# Mutating a nanobody against a 2Fe-2S domain protein

The target was a 2Fe-2S iron-sulfur cluster binding domain-containing protein from Sphingomonadales: MTLVTVRRRDGTTQSLDWTGAGSLMEALRDAGHDVAGTCGGSCSCGTCHVYVDADAVAGLVAASEDERDMLDALADVVAVTPCSRLACQLRCDGRAALAIEIAPQP

The starting binder was a 122-residue nanobody (VHH): QVQLVESGGGSAQPGGSLRLSCAVSGSSLTIYNMGWFRQAPGKQRELVARISIIKDEANYADSVKGRFTISRDNGWNTVYLQSNSLKPEDSAVYYCNVLLFNEDEGIFKLYWGQGTQVTVSS

The predicted pose of the binder on its target:
Amino acid sequence: MTLVTVRRRDGTTQSLDWTGAGSLMEALRDAGHDVAGTCGGSCSCGTCHVYVDADAVAGLVAASEDERDMLDALADVVAVTPCSRLACQLRCDGRAALAIEIAPQP
Amino acid sequence: QVQLVESGGGSAQPGGSLRLSCAVSGSSLTIYNMGWFRQAPGKQRELVARISIIKDEANYADSVKGRFTISRDNGWNTVYLQSNSLKPEDSAVYYCNVLLFNEDEGIFKLYWGQGTQVTVSS
Repeated sequence: MTLVTVRRRDGTTQSLDWTGAGSLMEALRDAGHDVAGTCGGSCSCGTCHVYVDADAVAGLVAASEDERDMLDALADVVAVTPCSRLACQLRCDGRAALAIEIAPQP
Repeated sequence: QVQLVESGGGSAQPGGSLRLSCAVSGSSLTIYNMGWFRQAPGKQRELVARISIIKDEANYADSVKGRFTISRDNGWNTVYLQSNSLKPEDSAVYYCNVLLFNEDEGIFKLYWGQGTQVTVSS
């Protein structure tokens, strides 16, 4: 179980408990955050774009070729940084806490 | 339904040229950028060229600069890759992609074509 601290687009912060087998995208959507899950967990949509806290980003599973391609394409329309990930590609890995910020809508 | 159809692949001699096309079809689409990628057997997929509609800019892989030119038609539904001075190292399956907003689904999405083979004889 991971405690996720979520900075929302409106600047407010909420916490959620991330448990179960789904991705971070499903956890955010189920907690009522503004992250559409219509892509079904594929790397082909940008609606689950988040910024991960810089201290944690290096410890996450490496982005796949498809995730990197999607993020590279998104850079035309939103800020993409080394901390950018697609939440649908992240699984709960047993860490105690994770801080994220939901990226602007493109 | 968004569909991408690549064409223009085939065989060429070293120093030859091919023009690849990628046509995007679908209703209610806003296109943001379009690109060409390639993948040779046993290698990772690599960006060849991308054209940004918003920035009105083209970017190229170092390996193709000066030889390949990406462009789009005025109707904004087709992207081209003019591939000149071809080398055997350019042999690969070439894929186009497009980043667009699909109004019917309400989502911002990257779509890929099925690929077209380019073979440059050694």

Numbering is sequential along each chain and follows no antibody scheme. Structures were predicted and outcomes were computed from their interfaces, so nothing was measured.

The target site combined a helical stretch, Glu65 to Val77, with loop residues between Thr38 and Thr47 and the terminal Pro106. In the starting model, binder Asn33, Ser52 and Lys55 converged on target Asp76, while framework Arg45 formed salt bridges with target Asp66 and Asp69. The binder's CDR3 lay across the loops and the nonpolar side of the helix.

## Round 1: F108G/K109R

The F108G/K109R variant's predicted grip on the target was about as tight as before. In CDR3, Phe108 had rested against target Leu74, Val77 and Pro106, whereas glycine only grazed the loops. Arg109 met target Cys39 in place of Ser44, and binder Glu105 and Leu110 added packing against target Thr38 and Ser44. These gains may have offset the missing ring. The starting design remained the current lead.

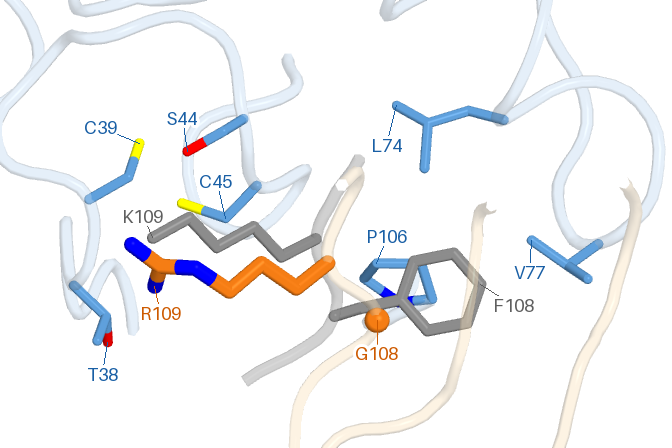
F108G/K109R near target Cys39, Ser44, Leu74, Val77 and Pro106, with old side chains gray, new ones orange and target residues blue. Only one of the repeated predictions is pictured each time, with dashes for its possible hydrogen bonds; the discussion ignores those that don't recur across predictions.

## Round 2: S52D/K55R

Against the target, S52D/K55R made for a far worse predicted binder. In CDR2, Ser52 had hydrogen-bonded to target Asp76 and Lys55 had formed a salt bridge with it. The variant could not be placed reliably. Since arginine preserves the positive charge, repulsion between the new Asp52 and target Asp76 seemed the likelier cause.

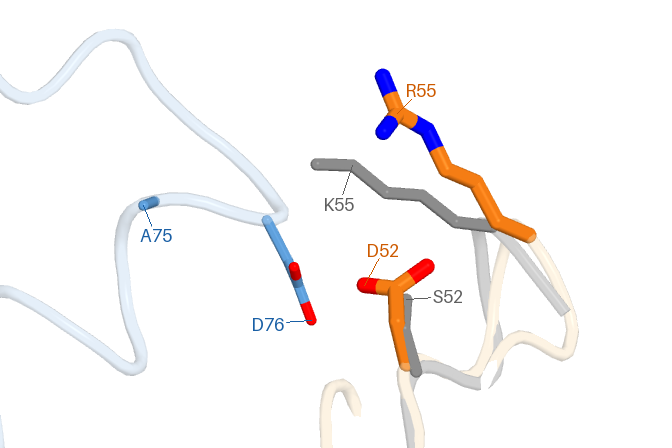
S52D/K55R laid onto the earlier design's pose, beside target Ala75 and Asp76.

## Round 3: K55L/L110M

Introducing K55L/L110M brought a decline in predicted binding. Leu55 still touched target Asp76 but could not pair with its charge. In CDR3, Met110 kept the backbone hydrogen bond to target Ser44 and the contact with Met70, but not leucine's contact with Ala73. Framework Trp112 also came away from target Asp69. Either mutation could have been responsible.

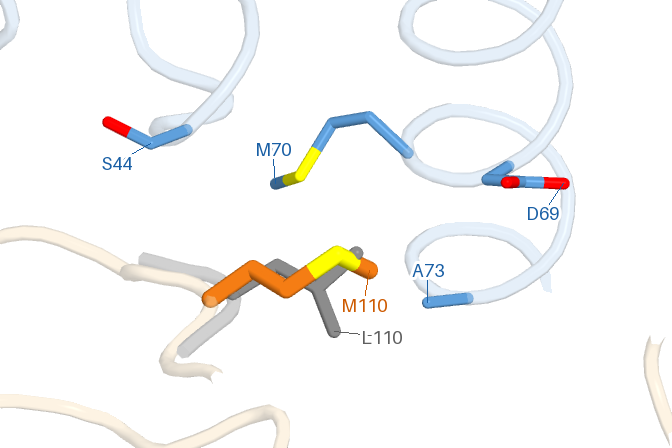
L110M among target Ser44, Asp69, Met70 and Ala73.

## Round 4: I107A/K109M

The I107A/K109M variant gained predicted affinity and became the current lead. In CDR3, Ile107 had lain against target Thr38 and Thr47, which alanine only brushed. Met109 settled on target Cys45, where lysine had met Ser44. Binder Leu99 also reached target Leu74, and binder Glu105 reached Thr38. An uncharged side chain may suit this cysteine-rich loop, or the smaller residue may have let CDR3 seat better.

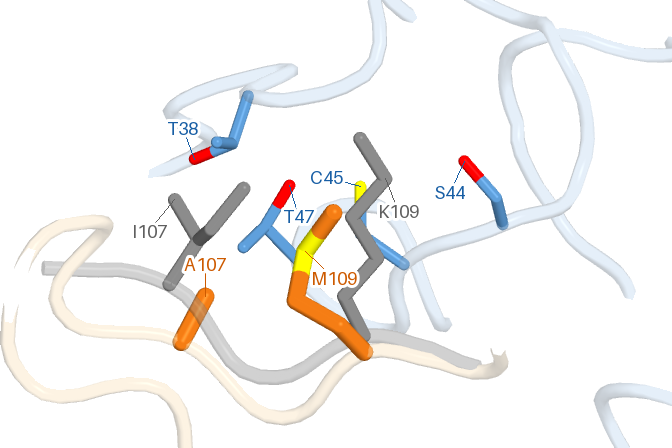
I107A/K109M against target Thr38, Ser44, Cys45 and Thr47.

## Round 5: Y32Q/A58K

For Y32Q/A58K, the computed call was better, and both mutations were carried forward. In CDR1, Gln32 leaned on target Val77 as tyrosine had, and position 58 in CDR2 made no lasting contact before or after. The one addition was binder Arg50 against target Asp72. Extra positive charge might complement this acidic target, but the contacts did not single out either mutation.

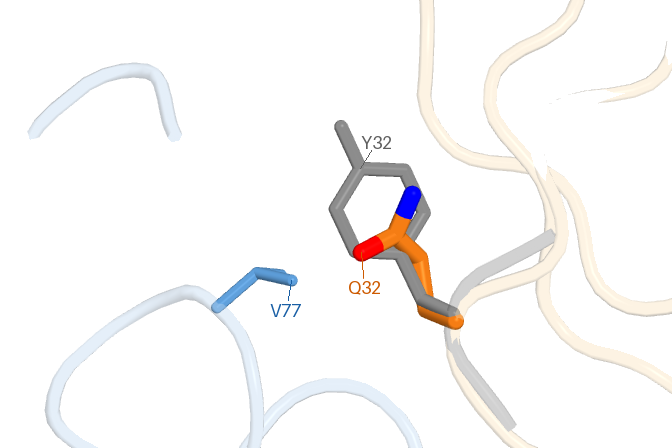
Y32Q next to target Val77.

## Round 6: K55D/E103Y/E105L

Given K55D/E103Y/E105L, predicted binding rose, and this variant became the current lead. Asp55 gave up lysine's packing and salt bridge with target Asp76. Binder Gln32 now packed against that aspartate in place of Asn33, and the Arg50 contact disappeared. In CDR3, position 103 stayed off the target, while Leu105 took over glutamate's contact with target Thr38.

Removing two glutamates near an acidic protein may have outweighed the losses, and leucine plausibly suits threonine's methyl group. The Lys55 salt bridge was dispensable, at least in this combination.

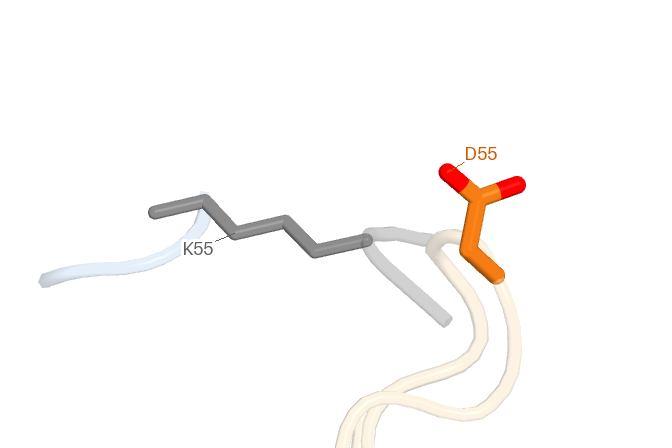
K55D, with the old binder laid onto the new pose and no target residue close enough to draw.

## Round 7: S52A/I53V/F101L

The S52A/I53V/F101L variant's modelled grip was looser than the current lead's. Ala52 lacked the hydroxyl that had bonded to target Asp76, binder Gln32 also left that residue, and position 53 stayed out of contact. CDR3 actually gained contacts: Leu101 with target Pro106, Leu99 with Val77, and Phe108 with Leu74 and the Gly46 backbone. These apparently did not compensate for the losses at target Asp76.

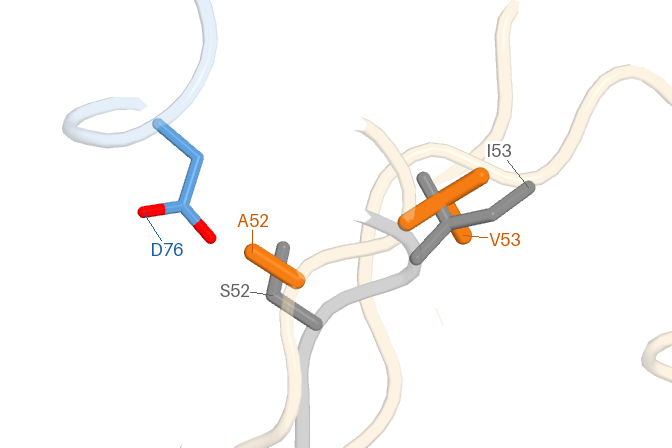
S52A/I53V beside target Asp76.

## Round 8: N33R/L110H

N33R/L110H made for a much poorer binder in the prediction, with no dependable pose. In CDR1, Asn33 had hydrogen-bonded to target Asp76 and the backbone of Ala73, while binder Leu110 had engaged Ser44 and Met70. Arginine may be too long for that close polar fit despite its favorable charge, and histidine may sit poorly against methionine.

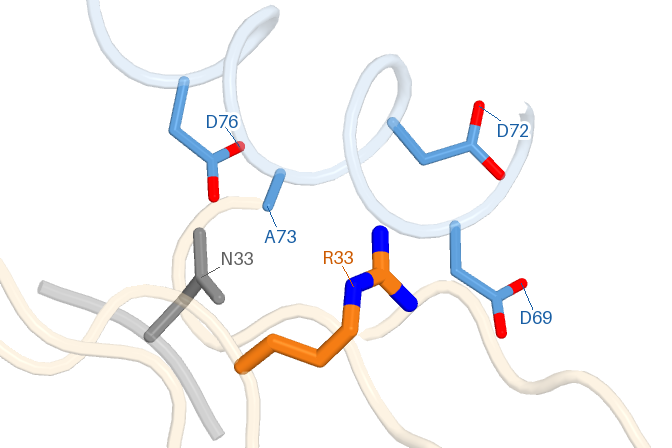
N33R near target Asp69, Asp72, Ala73 and Asp76.

## Round 9: L99V/L110P

Introducing L99V/L110P gave a steep decline in expected binding, and no convincing complex emerged. Proline has no amide hydrogen and restricts the backbone, so it probably disrupted the bond between binder position 110 and target Ser44. The shorter Val99 may also have fallen short of target Ala73 and Leu74, which leucine had covered.

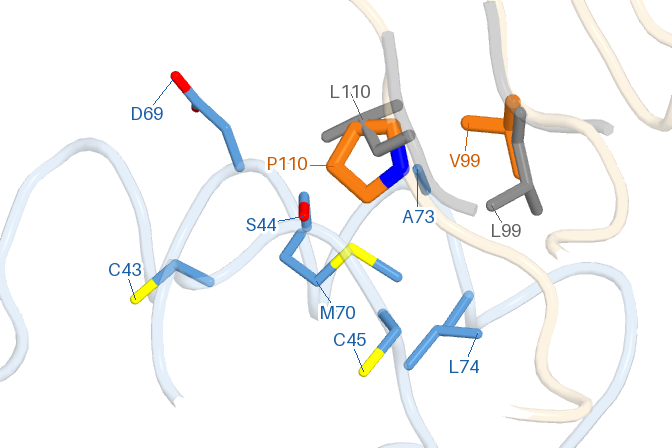
L99V/L110P laid onto the earlier design's pose, near target Ser44, Met70, Ala73 and Leu74.

## Round 10: L29G/S52A/G106L

The L29G/S52A/G106L variant lost predicted affinity. Binder positions 29 and 106 had no persistent target contact in either form. Ala52 again forfeited the hydrogen bond to target Asp76, while binder Gln32 and Leu99 slipped off Asp76 and Leu74, respectively. A new backbone bond from binder Phe108 to target Gly46 did not rescue it.

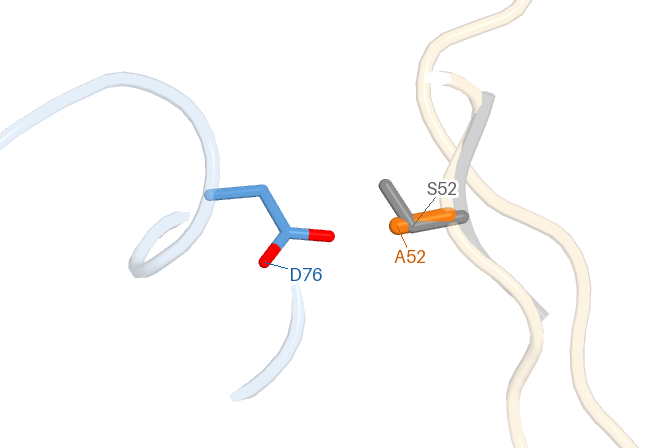
S52A next to target Asp76.

## Round 11: S52A/I53V

The computed call on S52A/I53V was worse. Target Asp76 lost its bond to binder Ser52 and its packing with Gln32, though it gained packing with Asn33. This repeated round 7 without F101L, so that mutation was not needed for a decline. With Val53 away from the target, the missing hydroxyl was the simplest explanation.

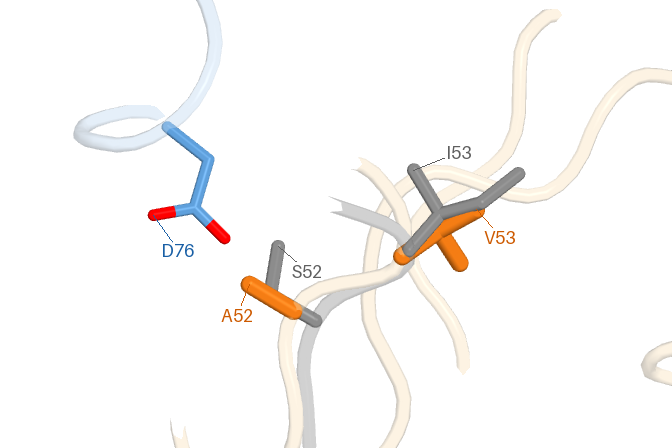
S52A/I53V with target Asp76.

## Round 12: E57R/M109A

With E57R/M109A, modelled binding dropped. Position 57 in CDR2 held no steady contact either way. Ala109 still touched target Cys45, and binder Phe108 gained the backbone bond to target Gly46. The contacts did not explain the drop, although alanine offers less packing surface than methionine.

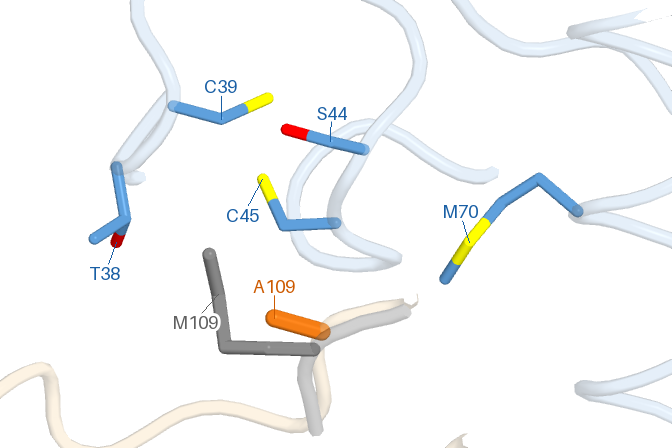
M109A among target Thr38, Cys39, Ser44, Cys45 and Met70.

## Round 13: S52A/N102D/G106L

The S52A/N102D/G106L variant was predicted to hold the target more loosely. Binder positions 102 and 106 remained out of contact, and Met109 added packing against target Ser44. Once more, target Asp76 lost both the serine hydrogen bond and its contact with binder Gln32. S52A had now fared worse with several different partners, which implicated it even though it was never tested alone.

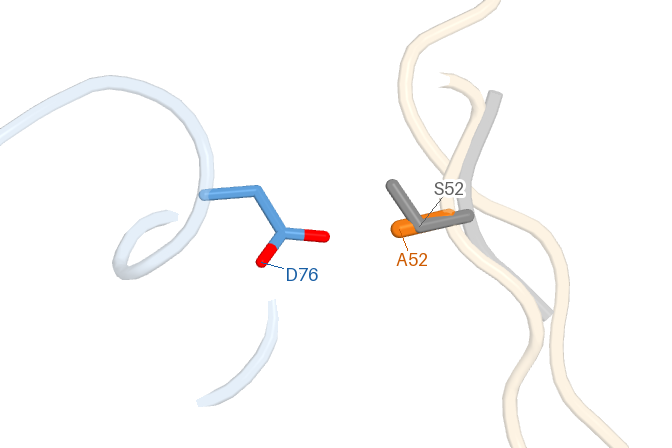
S52A beside target Asp76.

## Round 14: I54F/L110Y

I54F/L110Y made for a far weaker predicted binder, whose position on the target was uncertain. In CDR2, Ile54 had only skimmed target Asp76, whereas binder Leu110 had sat between target Ser44 and Met70. A tyrosine ring may have crowded that junction of loop and helix, though a penalty from Phe54 could not be excluded.

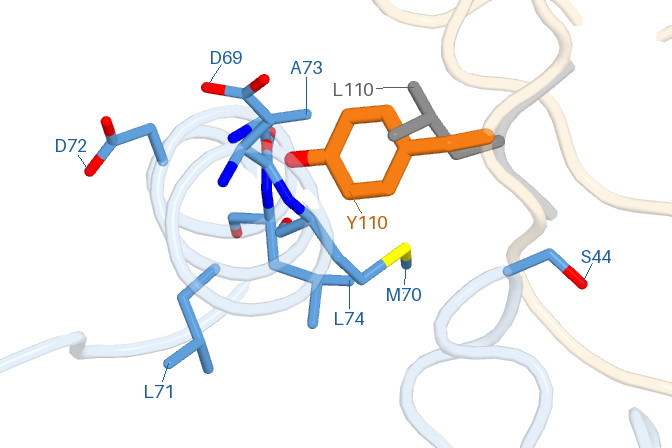
L110Y laid onto the earlier design's pose, near target Ser44, Asp69, Met70 and Ala73.

## Round 15: L105M/F108Y/L110N

Introducing L105M/F108Y/L110N led to a decline in computed binding. The CDR3 contacts survived: Met105 with target Thr38, Tyr108 with Val77 and Pro106, and Asn110 with Met70 and the Ser44 backbone. Asn110 even added packing against target Ser44. No lost contact accounted for the result, but placing polar groups against nonpolar surface may have been costly.

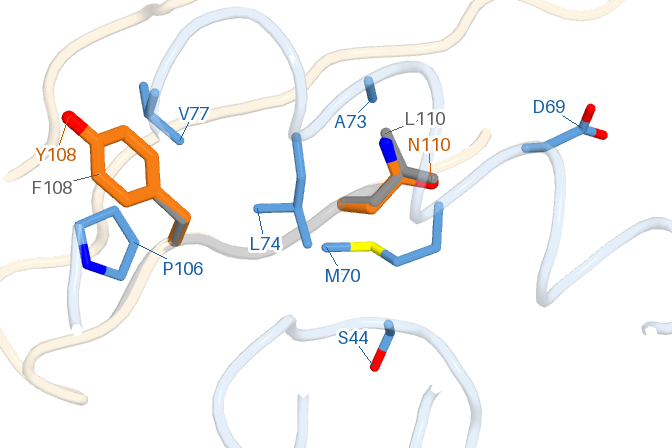
F108Y/L110N among target Ser44, Met70, Val77 and Pro106.

## Round 16: F108V/L110T

The F108V/L110T variant suffered a large loss of predicted affinity. Val108 kept target Pro106 and gained a backbone bond to Gly46, but no longer reached Val77. Thr110 retained leucine's partners, while binder Gln32 and Leu99 lost target Asp76 and Leu74. Two smaller, beta-branched side chains probably filled the nonpolar patch less well.

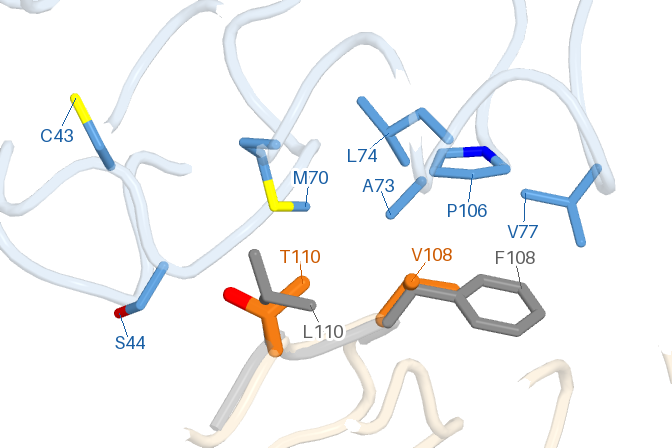
F108V/L110T near target Ser44, Met70, Leu74, Val77 and Pro106.

## The resulting design

The best design overall came from round 6 and carried Y32Q/K55D/A58K/E103Y/E105L/I107A/K109M. Its predicted binding was far better than that of the starting nanobody, and its interface was modelled with confidence.

Its sequence was: QVQLVESGGGSAQPGGSLRLSCAVSGSSLTIQNMGWFRQAPGKQRELVARISIIDDEKNYADSVKGRFTISRDNGWNTVYLQSNSLKPEDSAVYYCNVLLFNYDLGAFMLYWGQGTQVTVSS

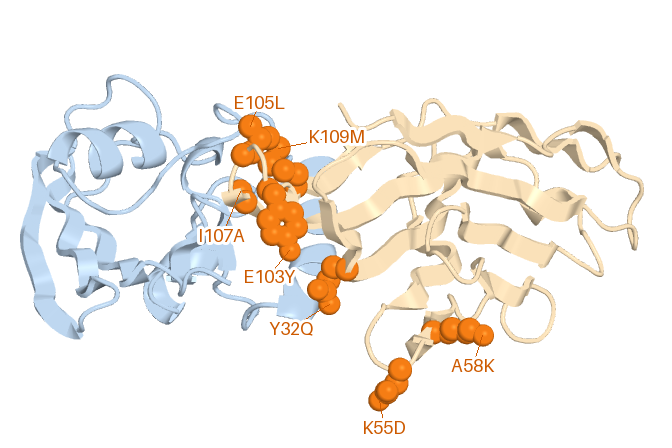
The whole final complex, with the target pale blue, the binder pale orange and side chains that differ from the start as orange spheres.

## What this target wants from a binder

The predictions favor small, neutral hydrogen-bond donors around target Asp76, namely binder Asn33 and Ser52, with Gln32 packed alongside. A salt bridge from position 55 was not required. At the other end of the helix, binder Arg45 paired with target Asp66 and Asp69, and binder Phe37 and Trp112 rested on Asp69, although these framework positions were never varied.

In CDR3, the predictions favor nonpolar side chains: Leu99 against target Ala73 and Leu74, Phe108 against Val77 and Pro106, Leu105 and Ala107 at Thr38, and Met109 at Cys45. Binder Leu110 joined the two parts of the site, bonding its backbone to target Ser44 while its side chain met Met70.

Because mutations always came in groups, preferences at single positions remain inferences. The predictions argue most consistently against replacing binder Ser52 with alanine or aspartate, and against replacing Leu110, where every variant tried fared worse, whether it brought methionine, proline, an aromatic ring or a small polar side chain.